# Exploring a nanobody interface with phage tail assembly chaperone G

The target was phage tail assembly chaperone G from Clostridium cadaveris, possibly a single domain of it.

Target sequence: MKITINNKEYKSVKMTRKYYKIYMEAFKQLENKEMYEDDDLDLMIKILVKLYDNNFTEDDINNELSVYEIVYNFMMLQENELLELNKKIEKAQKAFQKSKQ

Starting nanobody: QVKLEESGGGSVQTGGSLRLTCAASGRTLKFYNVGWFRQAPGKEREFVSGINIEGRPTGYADSVKGRFTISRDNAKNTVDLQMNSLKPEDTAIYYCAAALLGADIRNPADVDYWGQGTQVTVSS

Folding the sequences together gives this model.
């Protein structure tokens, strides 16, 4: 997954089981909320810094991203893994079909 | 940034008690699992005790079980280690550690922040 901060692009870490556990424990703290409070945004920011291997800081996010961008990038960490899996499945299916020609 | 400061260290005789406090400044510990590590001269840093974000102890080293009690107070932004029945083998520098929720506080590589350490000396 990629995030742009101050015109620089960063790539997220591989979502290993270790990082997935960190993300999902944070997601559980945020479940069933109708409105995100300041502490909820603080948690999302901490997760973003961690899952981008500390290549930017909390201050970078606080100064450069909108609240919407913070929430969007946090939520998309999970969705990106599903999208990448689907791309790999489609590639394998296409290669299999070619081998039968 | 989270800055961790340990206090409550010092010298005590065998059988004595000390209470260590880890205080965070600037930022809340609310989303951090917190632990205590210690390092005796000539030895590697070892896990002593941990506590999760919900205030439940996550473990104690076998050598301190039954003698040490970890607790946290999010309103004060502190984590305490009550150390009773102290032995000379407990002599070490004690370090506070914080790891983001979901990370393994027992593993030093997963710790996000370390305190500066506080000396505990237990004399015979």
């Amino acid at each position: 997954m990629k995030i742009t901060i101050n015109n620089k692009e960063y790539k997220s870490v591989k979502m290993t089981r270790k990082y997935y556990k960190i993300y999902m424990e944070a997601f559980k703290q945020l479940e069933n909320k109708e409105m995100y409070e300041d502490d909820d945004l603080d948690l999302m920011i901490k997760i973003l810094v961690k899952l981008y291997d500390n290549n930017f800081t909390e201050d970078d996010i606080n100064n450069e991203l909108s609240v919407y961008e913070i929430v969007y990038n946090f939520m998309m960490l999970q969705e990106n893994e599903l999208l990448e899996l689907n791309k790999k499945i489609e590639k394998a299916q296409k290669a299999f079909q070619k081998s039968k020609q | 940034q989270v800055k961790l400061e340990e206090s409550g260290g010092g010298s005590v005789q065998t059988g004595g008690s000390l209470r260590l406090t880890c205080a965070a400044s600037g930022r809340t510990l609310k989303f951090y699992n917190v632990g205590w590590f210690r390092q005796a001269p000539g030895k590697e840093r070892e896990f002593v005790s941990g506590i999760n974000i919900e205030g439940r102890p996550t473990g104690y080293a076998d050598s301190v079980k039954g003698r040490f009690t970890i607790s946290r107070d999010n309103a004060k932004n502190t984590v305490d280690l009550q150390m009773n029945s102290l032995k000379p083998e407990d002599t070490a520098i004690y370090y506070c550690a914080a790891a983001l929720l979901g990370a393994d506080i027992r593993n030093p590589a997963d710790v996000d922040y370390w305190g500066q350490g506080t000396q505990v000396t237990v004399s015979s």

The site lay on target helices, where nonpolar I22, A26, L43 and I47 sat among charged residues. In the binder's CDR3 loop, L100 rested against target K46, I47 and K50, L101 against target E25, A26 and L43, and A103 against target I22. Binder D110 and D112 formed salt bridges with target K18 and K50, respectively. In CDR1, F31 covered target D39 and L43, Y32 leaned on target K46, and R27 and K30 paired with target D59 and D39.

All structures and binding outcomes here were predicted by computation, and none was measured experimentally. Numbering is sequential along each chain, with no antibody scheme. Every replacement was made in the binder, starting from the best design so far, called the incumbent.

## Trial 1: F31->I/L101->R/Y113->K

This combination scored far below the starting design. No reliable binding pose emerged, so the new contacts were unknown. Arginine may have been a poor fit where leucine had met nonpolar target A26 and L43, but the loss of the CDR1 ring could also have mattered, as could the change at binder Y113, which had no stable contact.

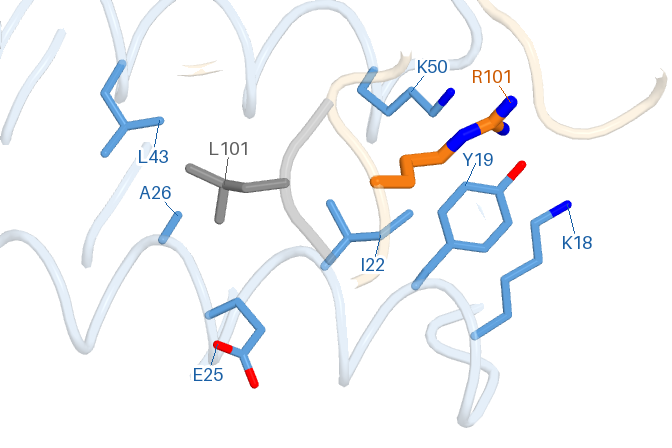
L101->R overlaid on the earlier pose near target E25, A26 and L43, with the old side chain gray, the new one orange and target residues blue. The close-ups each come from a single predicted structure, whose polar contacts are dashed; the description keeps to bonds found in a majority of the models.

## Trial 2: D110->K

Predicted binding was far weaker with this CDR3 charge reversal. The aspartate had paired with target K18, whereas the variant could not be placed with confidence. Turning an attraction into a repulsion between lysines was the likely cause.

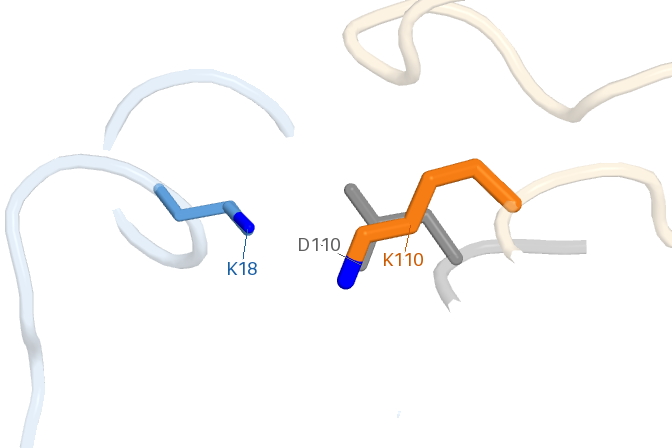
D110->K beside target K18.

## Trial 3: Y32->D/L100->F/Y113->M

These replacements came out far behind in the prediction, without a dependable pose. Binder Y32 and L100 had both lain against target K46. Removing one ring and adding another may have spoiled that shared packing, though no single replacement could be blamed.

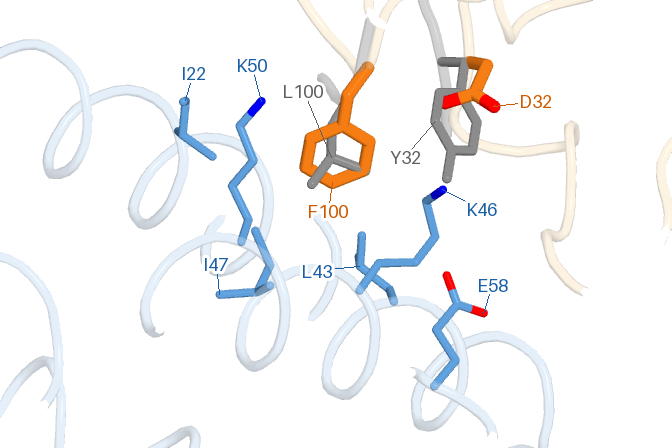
L100->F and Y32->D near target K46, I47 and K50.

## Trial 4: L101->M

Methionine was predicted to bind better, and this design became the incumbent. It kept leucine's contacts with target E25, A26 and L43 and also reached Q29. Elsewhere, binder F31 gained contact with target D42, and binder L100 with target I22. The longer, flexible side chain plausibly followed the helical surface more closely while staying nonpolar.

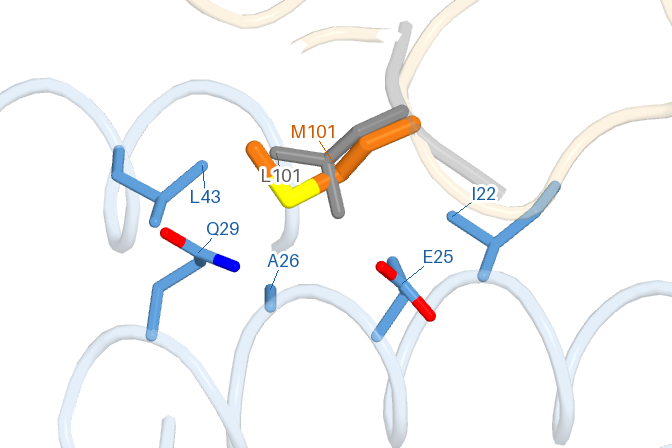
L101->M among target E25, A26, Q29 and L43.

## Trial 5: D112->E

Lengthening this CDR3 acid was expected to hurt. Its salt bridge moved from target K50 to K46. Binder F31 traded target D42 and K46 for Q29, binder L100 lost target I22, and binder Y113 gained a hydrogen bond to target K46. Keeping the charge was apparently insufficient when the extra reach changed its partner.

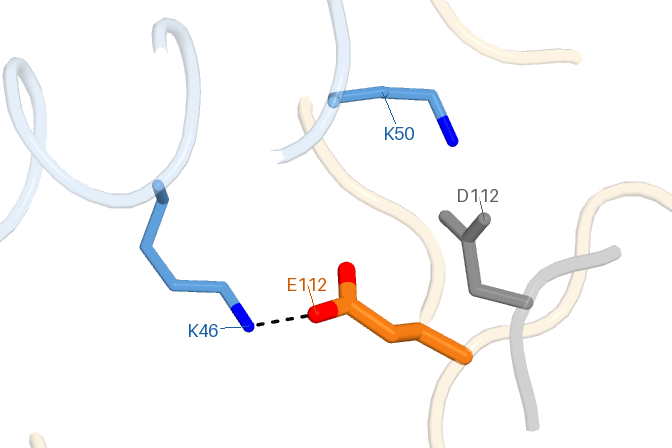
D112->E with target K46 and K50.

## Trial 6: F31->I/M101->W/G102->Y

The variant scored far below the incumbent and had no trustworthy pose. Binder G102 had only grazed target K21, I22 and E25, so large rings there and at neighboring 101 may have crowded the helix. Binder F31 had also contacted target D39, D42, L43 and K46, making its replacement another possible cause.

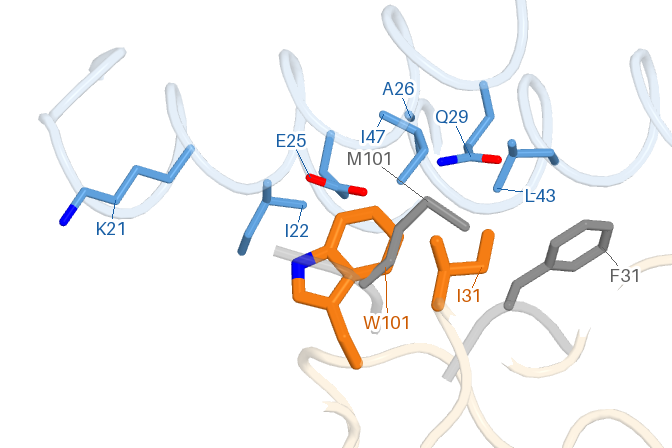
M101->W and F31->I near target E25, A26, Q29 and L43.

## Trial 7: M101->N

With asparagine, predicted binding was weaker. Of methionine's target partners, only E25 remained, while A26, Q29 and L43 dropped away. Binder L100 also lost target I47. A short polar amide seemed unable to cover the surface that methionine had occupied.

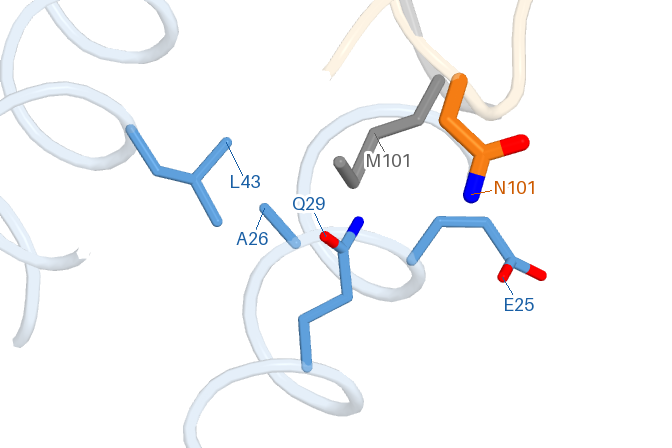
M101->N facing target E25, A26, Q29 and L43.

## Trial 8: M101->I/A103->F/D110->E

This CDR3 combination came out ahead in the prediction, and all three replacements were carried forward. Binder I101 kept target E25, A26 and Q29 but released L43. Binder F103 extended alanine's contact with target I22 to include K50, and binder E110 preserved the bridge to target K18.

The pose also shifted. Binder R27 gained bridges to target D38 and D39 and packing against D42, while binder F31 lost target D42 and K46, and binder L100 lost target I22. A phenyl ring suits both an isoleucine and the hydrocarbon stem of a lysine, but the gain could only be credited to the set.

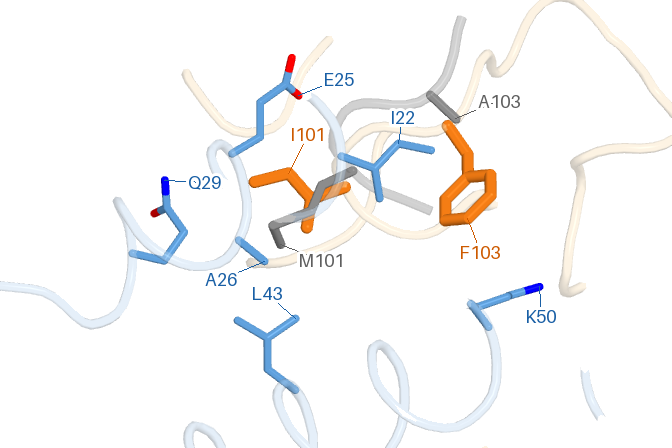
M101->I and A103->F with target I22, E25, A26, Q29 and K50.

## Trial 9: F31->H

Histidine in CDR1 was predicted to bind worse than the new incumbent. Phenylalanine had spanned target Q29, D39 and L43, whereas histidine held only L43. Binder R27 and T28 both lost target D39 as well, suggesting that the smaller, more polar ring supported the surrounding loop less well.

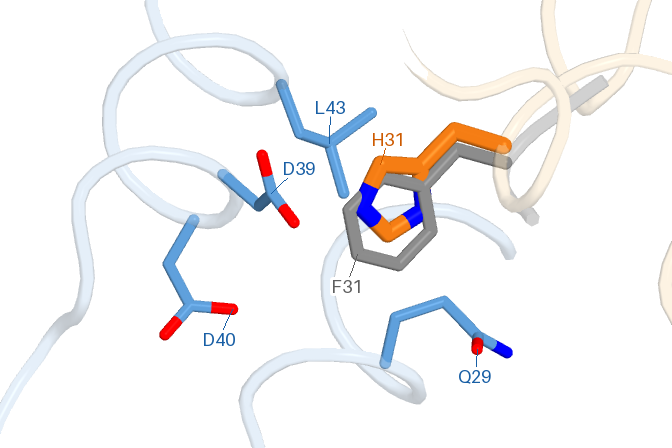
F31->H near target Q29, D39 and L43.

## Trial 10: K30->N/F31->L/D112->I

Together these were expected to hurt greatly, and the pose became uncertain. Binder K30 had merely brushed target D39, but F31 had packed broadly and D112 had paired with target K50. Isoleucine cannot form that bridge, although its effect could not be separated from the CDR1 changes.

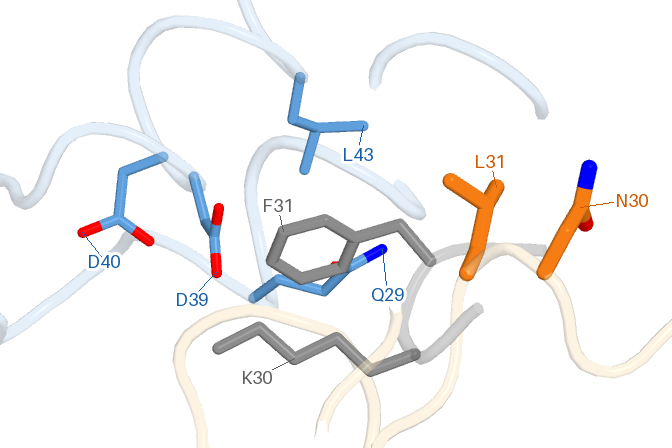
F31->L and K30->N beside target Q29, D39 and L43.

## Trial 11: F31->Y/I101->L/E110->D

This set scored below the incumbent. Binder Y31 retained phenylalanine's contacts and added a hydrogen bond to target D40, while binder L101 exchanged target Q29 for L43. The shorter binder D110 no longer held target K18, and binder K30 came close to the like charge of target K33. Those electrostatic costs may have outweighed the new hydrogen bond.

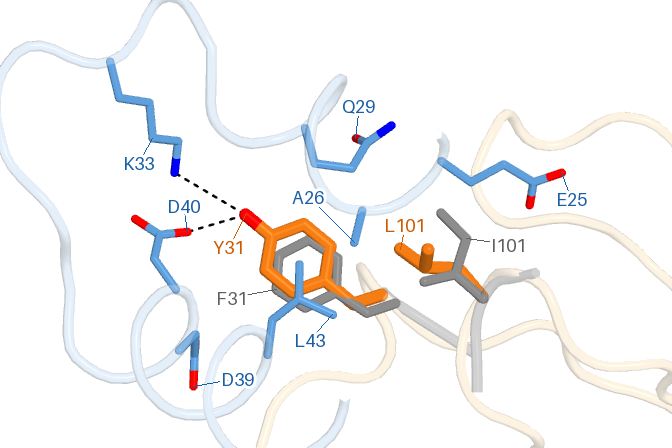
F31->Y and I101->L among target Q29, K33, D40 and L43.

## Trial 12: L100->E/G102->P/F103->Y

Predicted binding was much weaker, with no credible pose. Binder L100 had rested on target K46 and I47, the G102 backbone had hydrogen-bonded to target E25, and F103 had covered target I22 and K50. Any of the replacements could have interfered: glutamate adds charge, proline restricts the backbone and lacks an amide hydrogen, and tyrosine adds a hydroxyl.

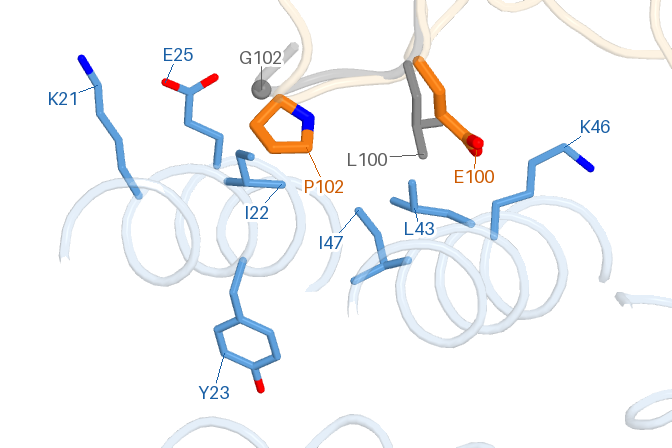
L100->E and G102->P overlaid on the earlier pose near target E25, K46 and I47.

## Trial 13: T28->H/F31->Q/G102->D

The prediction put this variant far behind and could not settle its placement. Binder T28 and F31 had both touched target D39, and glutamine offered less nonpolar surface than the ring. Aspartate at binder 102 might also have repelled target E25, glycine's hydrogen-bond partner. Neither explanation was tested alone.

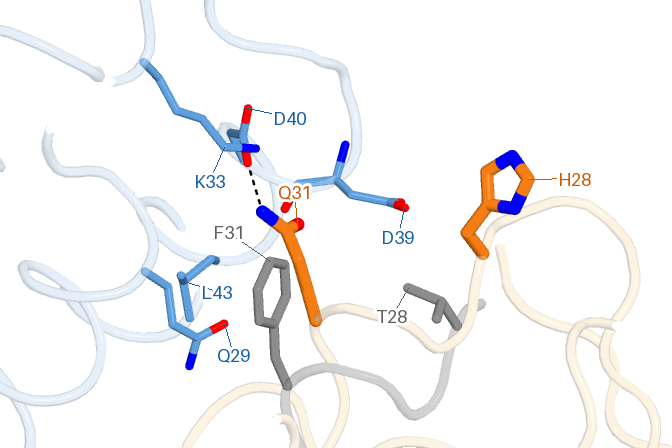
F31->Q and T28->H near target Q29, D39 and L43.

## Trial 14: I101->F

Phenylalanine scored far below isoleucine. It kept target E25 and A26 and exchanged Q29 for I22 and L43. Binder F103 and Y113 gained contacts with target K18 and E58, respectively. However, binder R27 lost its bridges to target D38 and D39, and I53 in CDR2 lost target Q29. Accommodating the ring may have disturbed the wider fit, despite the added local contact.

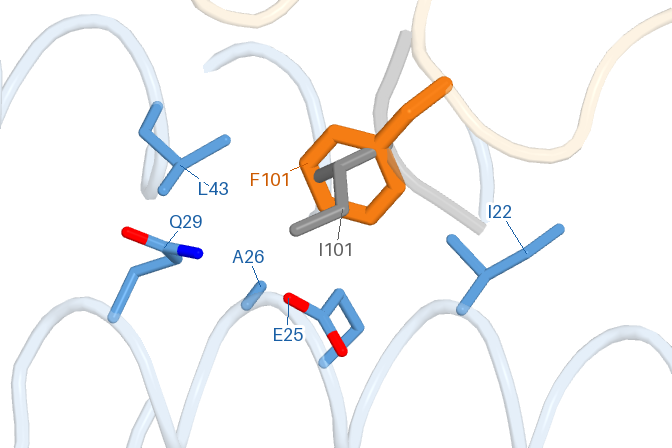
I101->F among target I22, E25, A26, Q29 and L43.

## Trial 15: Y32->E

This CDR1 replacement was predicted to bind far worse. Tyrosine's packing against target K46 became a salt bridge, and binder I101 gained target L43. Meanwhile, binder R27 and T28 lost target D39, and binder K30 approached target K33. The ring probably contributed shape and loop support that an opposite charge could not supply.

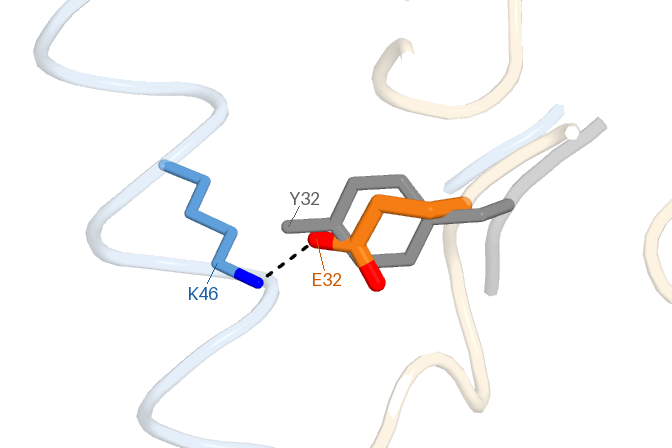
Y32->E beside target K46.

## Trial 16: I101->M

Returning to methionine came out behind in the prediction. It added target L43 to isoleucine's contacts, but the backbone hydrogen bond from binder G102 to target E25 disappeared. That loss may explain why a residue favored in trial 4 fared less well in the altered loop.

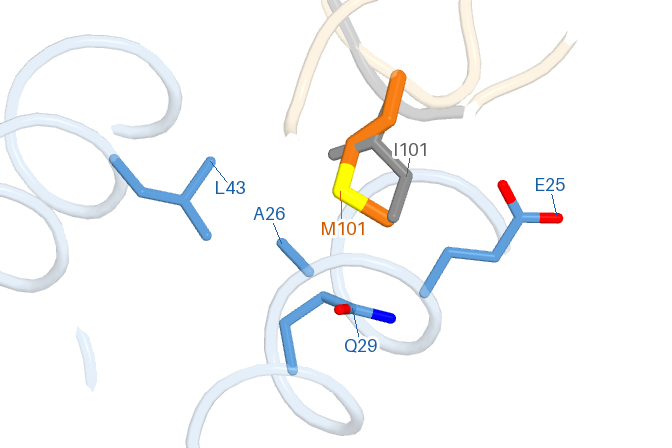
I101->M with target E25, A26, Q29 and L43.

## Trial 17: I101->L

Leucine scored about level with the incumbent, which kept isoleucine. Contacts with target E25 and A26 persisted, and L43 took the place of Q29, apparently an even exchange. This suggested that the setback in trial 11 involved the other replacements or their combination with leucine.

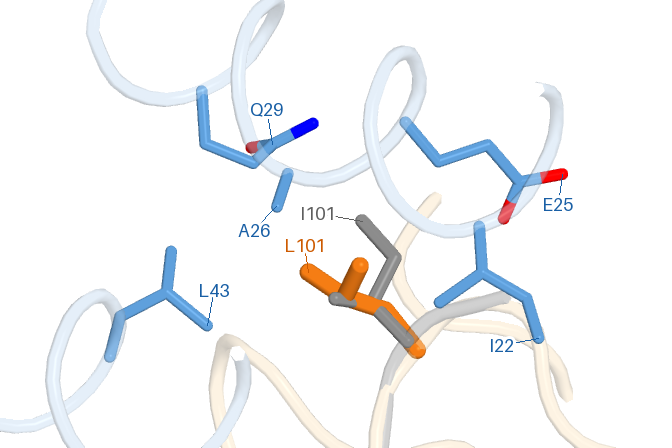
I101->L near target E25, A26, Q29 and L43.

## Trial 18: R27->H

Predicted binding was essentially unchanged, and arginine stayed. It had bridged target D38, D39 and D42, whereas histidine only skimmed target D42 and K46. Binder T28 also lost target D39. The contacts did not explain this tolerance, which cautioned against blaming earlier setbacks on lost R27 bridges alone.

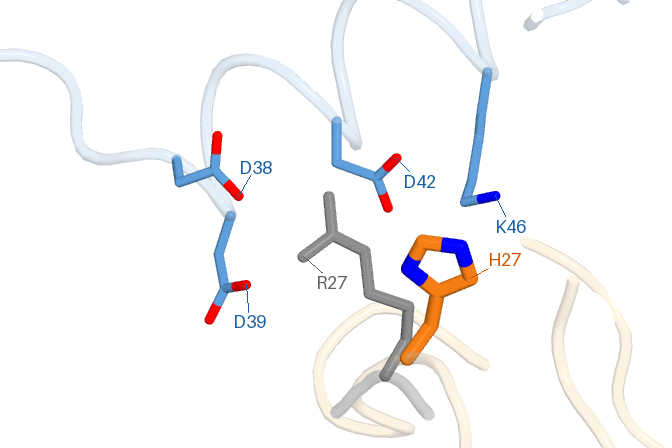
R27->H beside target D38, D39, D42 and K46.

## The resulting design

The best design came from trial 8 and differed from the start by L101->I/A103->F/D110->E. It scored far above the starting nanobody, with moderate confidence in its predicted interface.

Final sequence: QVKLEESGGGSVQTGGSLRLTCAASGRTLKFYNVGWFRQAPGKEREFVSGINIEGRPTGYADSVKGRFTISRDNAKNTVDLQMNSLKPEDTAIYYCAAALIGFDIRNPAEVDYWGQGTQVTVSS

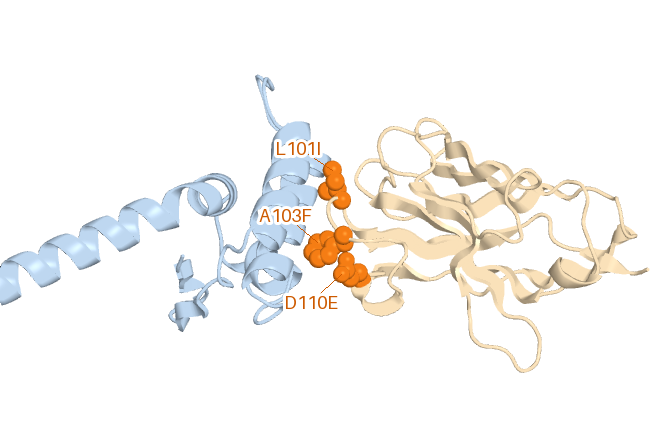
The whole final complex, with the target pale blue, the binder pale orange and side chains that differ from the start shown as orange spheres.

## What this target wants from a binder

The predictions favored nonpolar CDR3 packing against the helices. Binder L100 met target K46 and I47, and binder F103 met target I22 and K50, although neither position was varied alone. Binder 101 suited a medium-sized nonpolar side chain against target E25 and A26. Isoleucine and leucine were comparable, methionine depended on context, and asparagine and phenylalanine were disfavored. Glycine at binder 102 supplied a backbone hydrogen bond to target E25, and every combination replacing it scored poorly.

In CDR1, the predictions favored rings: F31 against target Q29, D39 and L43, and Y32 against target K46. The salt bridges of binder R27 appeared dispensable. Acid placement in CDR3 seemed more important, with E110 reaching target K18 and the shorter D112 pairing with target K50.

The predictions argued against a positive charge at binder 110, a longer acid at 112, aromatic bulk at 101, and trading the CDR1 rings for smaller polar or charged side chains, even when that created a salt bridge.